# A Helical Minibinder for 40S Ribosomal Protein S15

The surface covered by this binder on 40S ribosomal protein S15 was a small nonpolar patch of isoleucine, valine and proline, with acidic side chains and a tyrosine around it. Nonpolar patches generally reward a close fit that excludes water, while their polar borders offer hydrogen bonds and salt bridges.

Target sequence: MGLIKKLRKAKSEAKPNEKPDTVKTHLRDMIVVPEMIGSVIGVYSGKEFNTVEIKPEMVGHYLAEFSISYKPVKHGRPGIGATHSSRFIPLK

The starting binder had 73 residues and three helices: SPSYRERIAAGEPMSRAELREYLRILDAAIPGLERAIAEQRRRGRHRQAARNERTFRESVDDRRDVIRRLLAQ

Folding the sequences together gives this model.
């Protein structure tokens, strides 16, 4: 069963006002699409599965961008250590 | 709790605020899908590219429908 189908199933089985069950995946090179919003995904990082709740601003980004073992140092943005985590937690 | 994709496909009513939200989401997704498809084709990842091409077409179709509905209100 493909990832999207598993995510739909988890959402349909969730009780009202509760997050869906986490669905684990190794598909690091999959783009976040609108159907994934509100899903909880465990994305493999090479050691473990990092859990992320998909929000609208994540659409258009690779799943790999949300699964790191620690915050890597990243250049460019004011006031940020330039980590991928900082990008997941957008200032907006 | 059907998704916006499912509600659009079923012809279900959506508020102006919901249509605007979905439009924002689609506009973010479409460029990402285009970039992914191009890169995947360059790397010979044709199965992945085809999957994203299908999602891209669906997203573009939904965007057209959302705009049509917004103009009708």
């Amino acid at each position: 069963m493909g990832l999207i189908k598993k995510l739909r199933k988890a959402k349909s089985e969730a009780k009202p006002n509760e997050k869906p069950d986490t669905v684990k995946t190794h598909l690091r090179d999959m783009i976040v699409v609108p159907e994934m919003i509100g899903s909880v995904i465990g994305v493999y990082s090479g050691k473990e599965f990092n859990t992320v709740e998909i929000k609208p601003e994540m659409v258009g980004h690779y799943l790999a961008e949300f699964s790191i073992s620690y915050k890597p140092v990243k250049h460019g943005r004011p006031g940020i250590g330039a980590t991928h985590s900082s990008r997941f937690i957008p200032l907006k | 709790s059907p998704s916006y994709r499912e509600r659009i496909a079923a012809g279900e009513p959506m508020s102006r605020a919901e249509l605007r939200e979905y439009l924002r989401i689609l506009d973010a997704a479409i460029p990402g899908l285009e970039r992914a498809i191009a890169e995947q084709r360059r790397r010979g990842r044709h199965r992945q590219a085809a999957r994203n091409e299908r999602t891209f077409r669906e997203s573009v179709d939904d965007r057209r429908d959302v705009i049509r509905r917004l103009l009708a209100q």

All structures and outcomes described here were computed by structure prediction, and none was tested experimentally.

In the starting complex, the binder's second helix lay across the patch. Its Y22 rested on target P34, I25 on target P34 and V59, and L33 and A36 on target I31, while E39 formed a hydrogen bond with target Y62. Binder R5, in helix 1, made a salt bridge with target E35, and binder R45, in a loop, made another with target D29. Helix 3 placed T55 against target V33 and E58 near target E35.

Each round mutated the best design so far, called the incumbent. Mutations were carried forward only when predicted binding became stronger.

## The acidic border

Round 1 combined A28Y in helix 2 with E58R in helix 3. The alanine had only grazed target V59 and G60, and the glutamate had sat close to the like charge of target E35. Predicted binding was stronger, and the variant became the incumbent. Y28 lay against target P56 and E57, while R58 had no steady partner. The added ring contact and the relief of charge repulsion were both plausible causes, which this round could not separate.

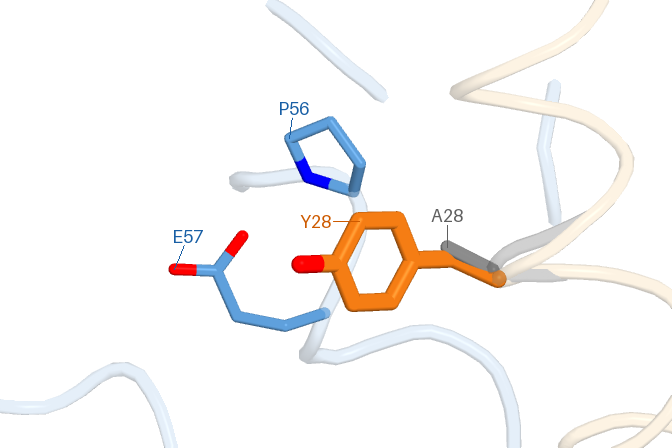
A28Y near target P56 and E57, with the old binder overlaid on the new pose, the old side chain gray, the new one orange and target residues blue. Throughout, dashed lines are the polar contacts of just the one model drawn; the text follows the consensus of the predictions, so the two can differ.

Round 2 paired G32Y with R45Q. The glycine, in helix 2, had lightly touched target V59 and G60, and the loop arginine had formed the salt bridge with target D29. The pair weakened predicted binding, and the binder could no longer be placed reliably on the target. A ring may have been too bulky where the helix passed close to the surface, although the lost charge pair could also have mattered.

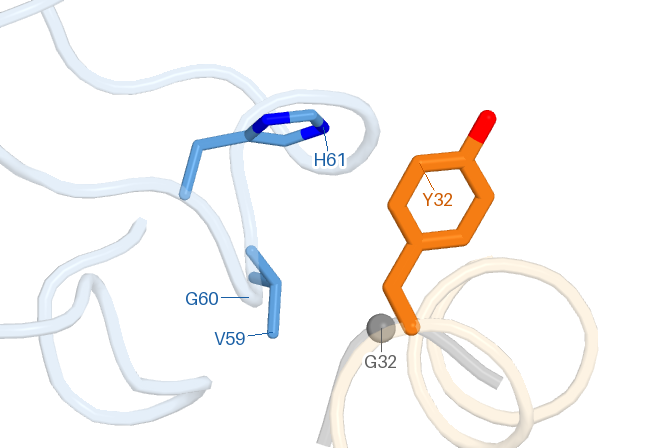
G32Y overlaid on the earlier pose, beside target V59, G60 and H61.

In round 3, R5W replaced the arginine that lay against target E35 and paired with its charge, and Q48G removed a helix 3 side chain that brushed target D29. Predicted binding was far weaker, with no dependable arrangement of the complex. Tryptophan cannot form a salt bridge, and glycine tends to loosen a helix, so either mutation might have been responsible.

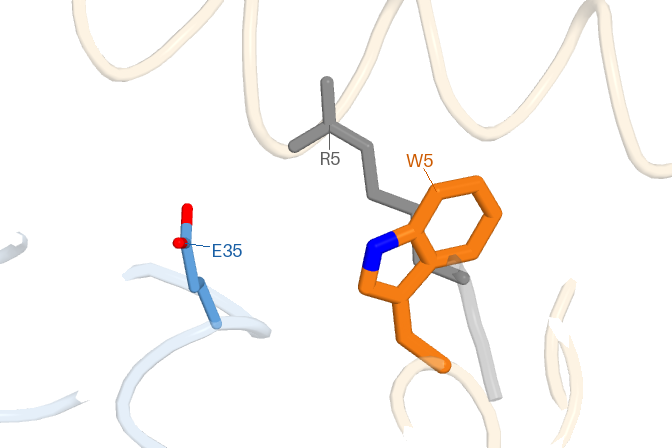
R5W beside target E35.

## The nonpolar patch and its margins

Round 4 introduced R24N and R35Y in helix 2. Both arginines had made only glancing contact, R24 with target P56 and R35 with target V59 and H61. The result was much weaker predicted binding and an uncertain pose. Such slight contacts did not explain the size of the loss, though removing positive charge near an acidic border may have contributed.

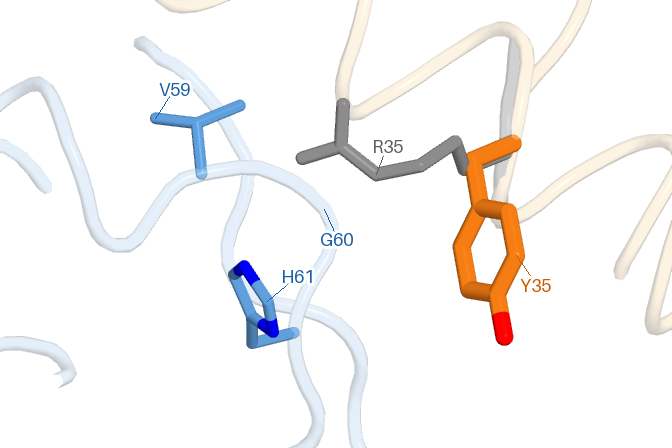
R35Y overlaid on the earlier pose, near target V59, G60 and H61.

Round 5 made the single mutation N52G, at a helix 3 asparagine just within reach of target I31 and V33. This alone made predicted binding far weaker, and no reliable pose remained. The asparagine evidently mattered more than its light contacts suggested. Glycine may have made this turn of the helix too flexible, or removed an amide well placed to meet the target.

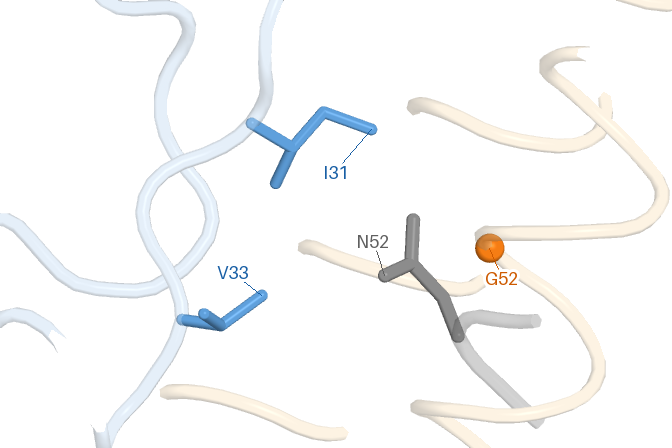
N52G beside target I31 and V33.

Round 6 combined L33E and E39R, both in helix 2. In the incumbent, the leucine rested on target P34 and the glutamate skimmed target Y62. Predicted binding weakened sharply, leaving the binder's position unresolved. Burying a carboxylate against a nonpolar surface is costly, which made L33E a likely cause, but the charge reversal at position 39 was not tested alone.

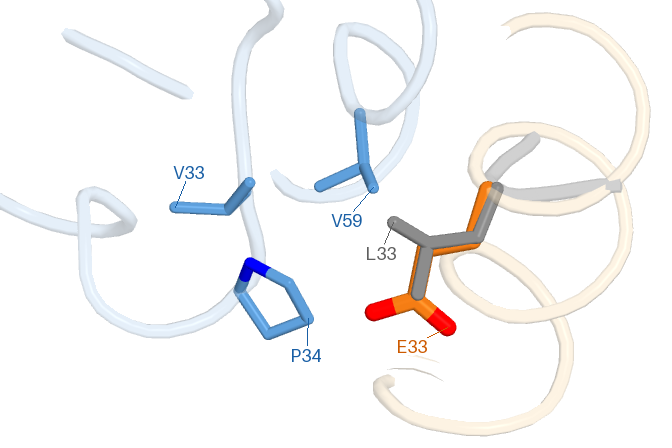
L33E overlaid on the earlier pose, with target V33, P34 and V59.

## The contact face of helix 2

Round 7 brought together Y28R and Q40I. The tyrosine had lain against target P56 and E57, and the glutamine had made faint contact with target I31 and Y62. The variant was predicted to bind more weakly and had no well-defined pose. It had given up both an aromatic contact and a polar amide, and the loss could not be assigned to either.

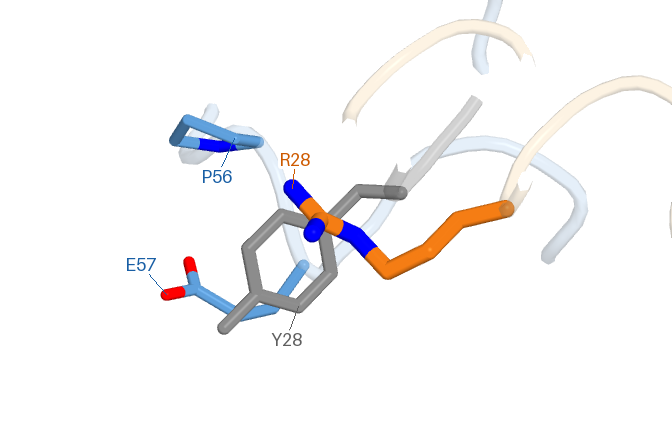
Y28R beside target P56 and E57.

In round 8, Y28D replaced the same tyrosine on target P56 and E57, while R43F replaced an arginine that grazed target Y62. Far weaker predicted binding followed, without a trustworthy placement. Aspartate would have brought negative charge near target E57, so repulsion was a reasonable inference, with an unknown contribution from the phenylalanine.

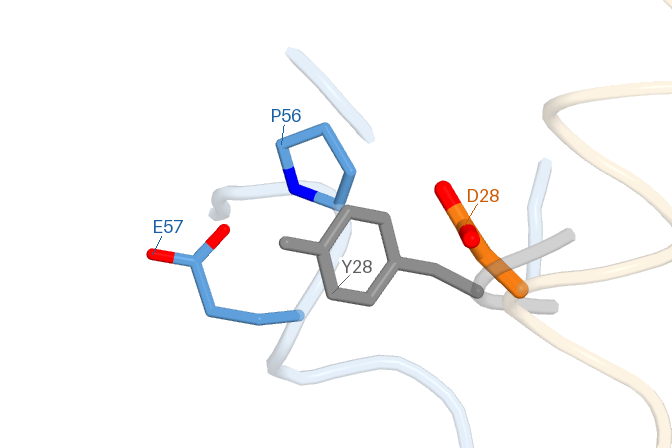
Y28D beside target P56 and E57.

Round 9 tested S1Y with L33V. The terminal serine had no regular contact with the target, whereas the leucine sat on target P34. Predicted binding was weaker, and the geometry of the complex was unclear. Valine is shorter than leucine and less suited to a helix, so nonpolar character alone may not have sufficed at position 33. An effect of S1Y could not be excluded.

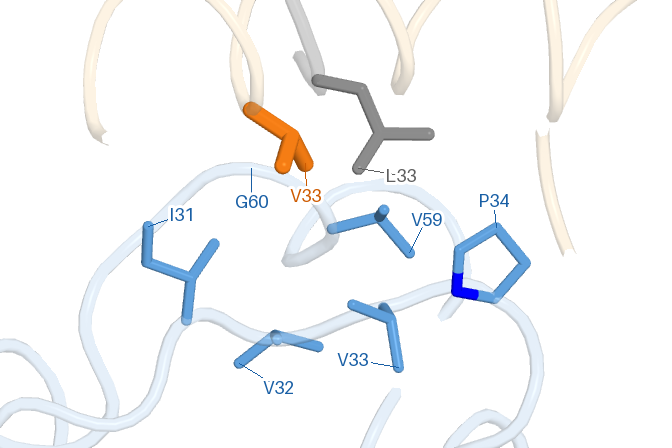
L33V among target I31, V33, P34, V59 and G60.

Round 10 consisted of I25T alone, at an isoleucine that leaned on target P56 in the incumbent. The mutation weakened predicted binding and left no dependable pose. Threonine keeps the branched shape of isoleucine but is smaller and carries a hydroxyl, which suggested that this position benefited from nonpolar bulk.

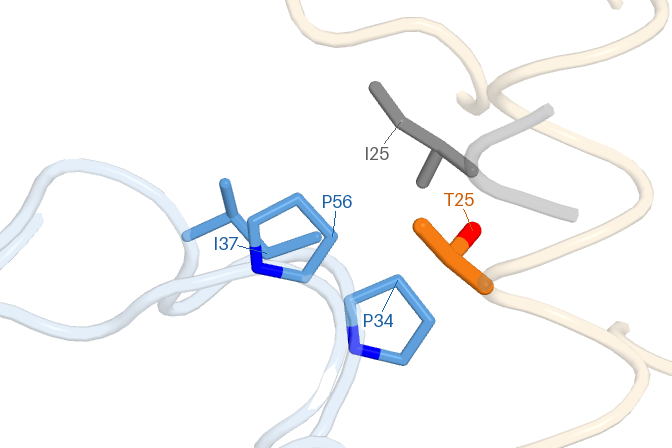
I25T near target P34, I37 and P56.

Round 11 added two aromatic rings through I8F and A36Y. The isoleucine, in helix 1, had no steady target contact, while the alanine fitted against target I31 and G60. Binding was predicted to be weaker, and the binder found no clear position. The space occupied by a methyl group was probably too tight for tyrosine, although F8 might also have disturbed the binder's own packing.

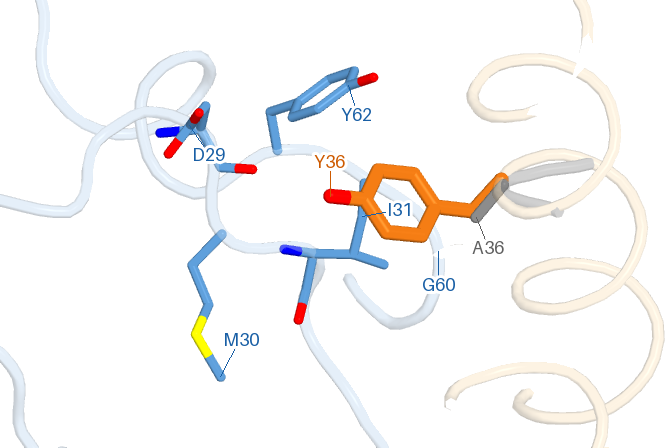
A36Y overlaid on the earlier pose, near target I31, G60 and Y62.

Round 12 combined Y28A, which removed the ring from target P56 and E57, with A36E, at the alanine facing target I31 and G60. Predicted binding again came out weaker, with the pose in doubt. The lost ring contact could have contributed, as could a larger, charged side chain in the close quarters of position 36.

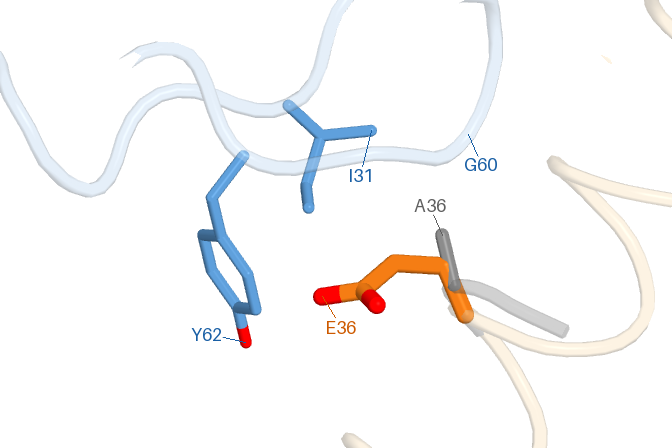
A36E overlaid on the earlier pose, beside target I31, G60 and Y62.

## Where helices 2 and 3 meet the patch

Round 13 paired Y28R with T55I. The tyrosine had rested on target P56 and E57, and the helix 3 threonine on target P34. Predicted binding grew stronger, and both mutations passed into the new incumbent. R28 lay along target E57 and V59, I55 met target V33, and binder I25 gained contact with target V59.

Arginine plausibly suited this border because its long aliphatic stem can pack while its charge sits near an acid, although no salt bridge was seen. The same mutation had accompanied weaker predicted binding in round 7. The outcome therefore depended on its partner, which cast suspicion on Q40I without isolating the effect of R28.

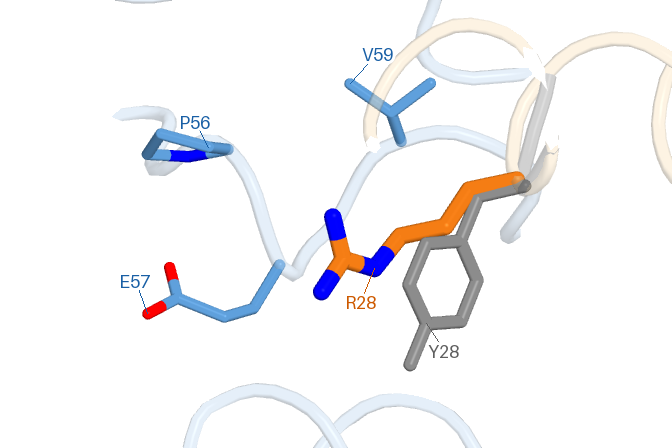
Y28R near target P56, E57 and V59, with the old binder overlaid on the new pose.

Round 14 made the single mutation I55G, removing the side chain that had just settled on target V33. Predicted binding became far stronger, and this variant took over as the incumbent. G55 itself scarcely reached target V33, but contacts appeared elsewhere. Binder Y22 packed against target P34, binder Q40 formed a hydrogen bond to the backbone of target D29, and binder Q48 also hydrogen-bonded to that aspartate.

Removing the side chain probably let the helices seat differently, trading a local contact for a better overall fit. Glycine had had the opposite effect one turn away, at position 52, so its value depended on its exact location.

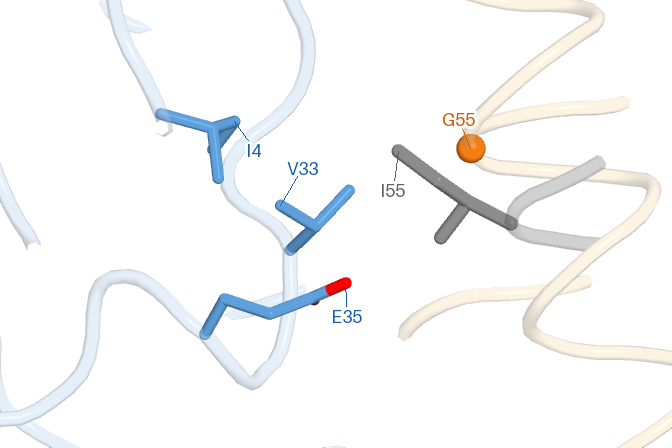
I55G near target I4, V33 and E35.

## The center of the interface and its polar flank

Round 15 introduced G32L and R45I. The glycine lay just in touch with target I31 and G60, and the loop arginine by now had no steady partner. Predicted binding was much weaker, and the binder could not be positioned with confidence. With no salt bridge left to lose at position 45, crowding by L32 seemed the likelier cause, though the loop might also have been affected.

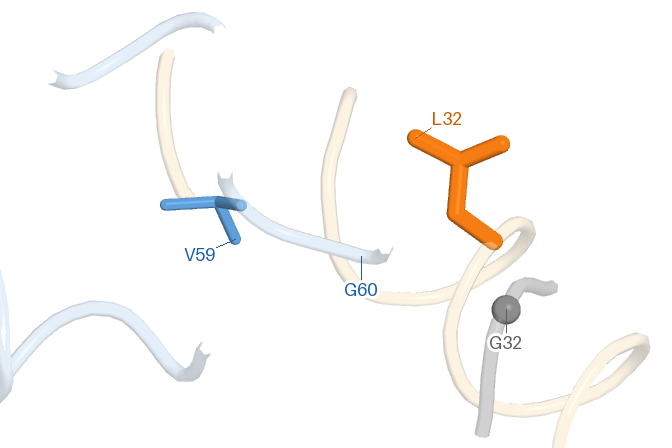
G32L beside target V59 and G60.

In round 16, L33P replaced the leucine lying on target I31 and V33, and R51I replaced a helix 3 arginine resting on target L27. Together they greatly weakened predicted binding, and no settled pose emerged. Proline lacks the backbone hydrogen needed within a helix and may have distorted helix 2 at the heart of the interface. The shorter I51 might also have fallen short of target L27.

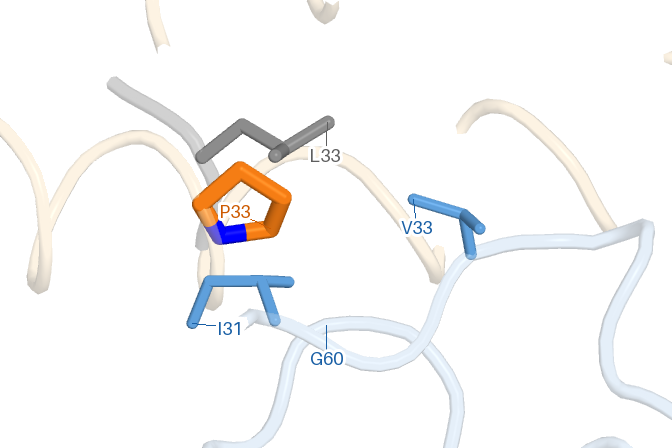
L33P overlaid on the earlier pose, with target I31, V33 and G60.

Round 17 tested Q48Y alone. The glutamine had both packed against target D29 and hydrogen-bonded to it. The variant showed far weaker predicted binding. Y48 only brushed the aspartate, binder N52 lost its hydrogen bond to the backbone of that residue, and binder R28 lost contact with target V59. The ring apparently could not reproduce the amide's geometry, and the disturbance seemed to spread across the interface.

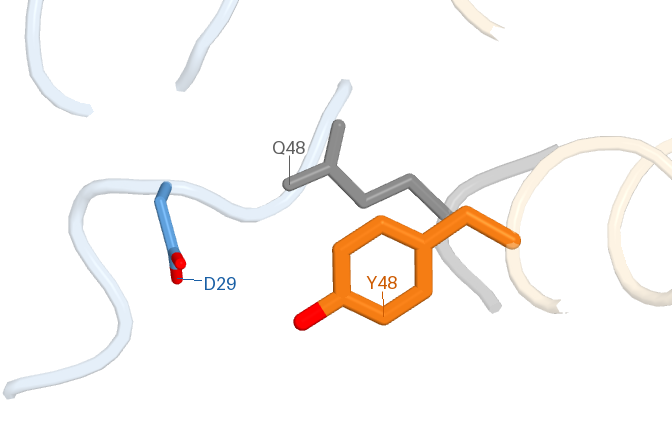
Q48Y beside target D29, with the old binder overlaid on the new pose.

Round 18 combined G32H, at the glycine that grazed target I31 and G60, with R54M, at a helix 3 arginine without a regular target contact. Predicted binding was weaker by a wide margin. H32 pressed on target G60 and M54 remained unengaged, while binder R51 gained a salt bridge with target D29 and binder R28 lost its contact with target V59. Histidine may have propped helix 2 away from the surface. That reading also fitted tyrosine and leucine at this position, although each had come with a second mutation.

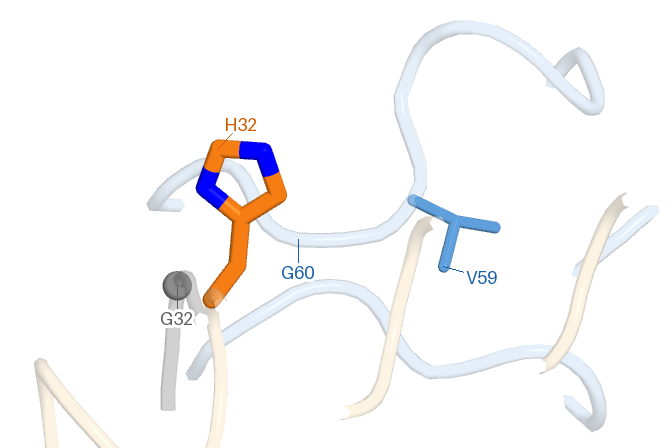
G32H beside target V59 and G60.

## The interface as a whole

The best design came from round 14. It differed from the start by A28R, T55G and E58R, and its predicted binding was far stronger.

Final sequence: SPSYRERIAAGEPMSRAELREYLRILDRAIPGLERAIAEQRRRGRHRQAARNERGFRRSVDDRRDVIRRLLAQ

Its interface was modelled with confidence. Helix 2 covered the nonpolar patch, helix 3 supplied hydrogen bonds around target D29, and helix 1 formed salt bridges with target E35 and R8.

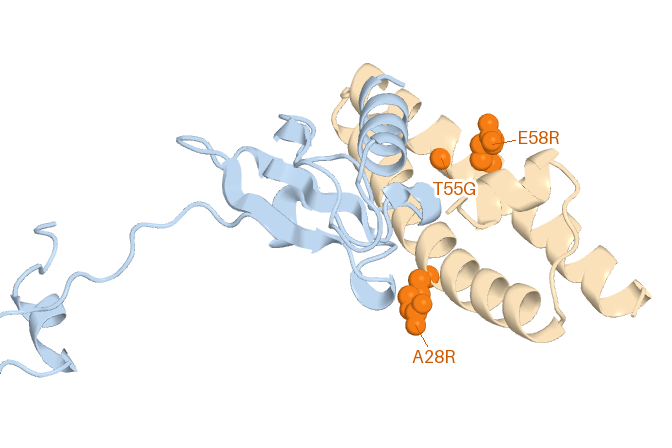
The whole final complex, with the target pale blue, the binder pale orange and the side chains that differ from the start as orange spheres.

The predictions favored a binder that covered target I31, V33, P34, I37 and V59 with closely fitting side chains: an aromatic ring at binder position 22, isoleucine at 25, leucine at 33 and alanines at 29 and 36. Glycine was preferred at binder positions 32 and 55, with direct evidence from a single mutation only at 55.

Around that core, the favored design used the amides of Q40, Q48 and N52 to hydrogen-bond with target D29 and the nearby backbone, and single mutations supported the importance of Q48 and N52. Binder R5 and E6 paired with target E35 and R8, respectively. Binder R28 lay on target E57 and V59, and binder R51 on target L27.

The predictions disfavored a smaller polar residue at binder position 25, tyrosine at 48, glycine at 52 and a bulky branched residue at 55. Less certainly, because the mutations came in pairs, they also argued against bulk at 32 or 36, charge, shortening or proline at 33, loss of the arginine at 5, and acidic side chains facing target E35 or E57.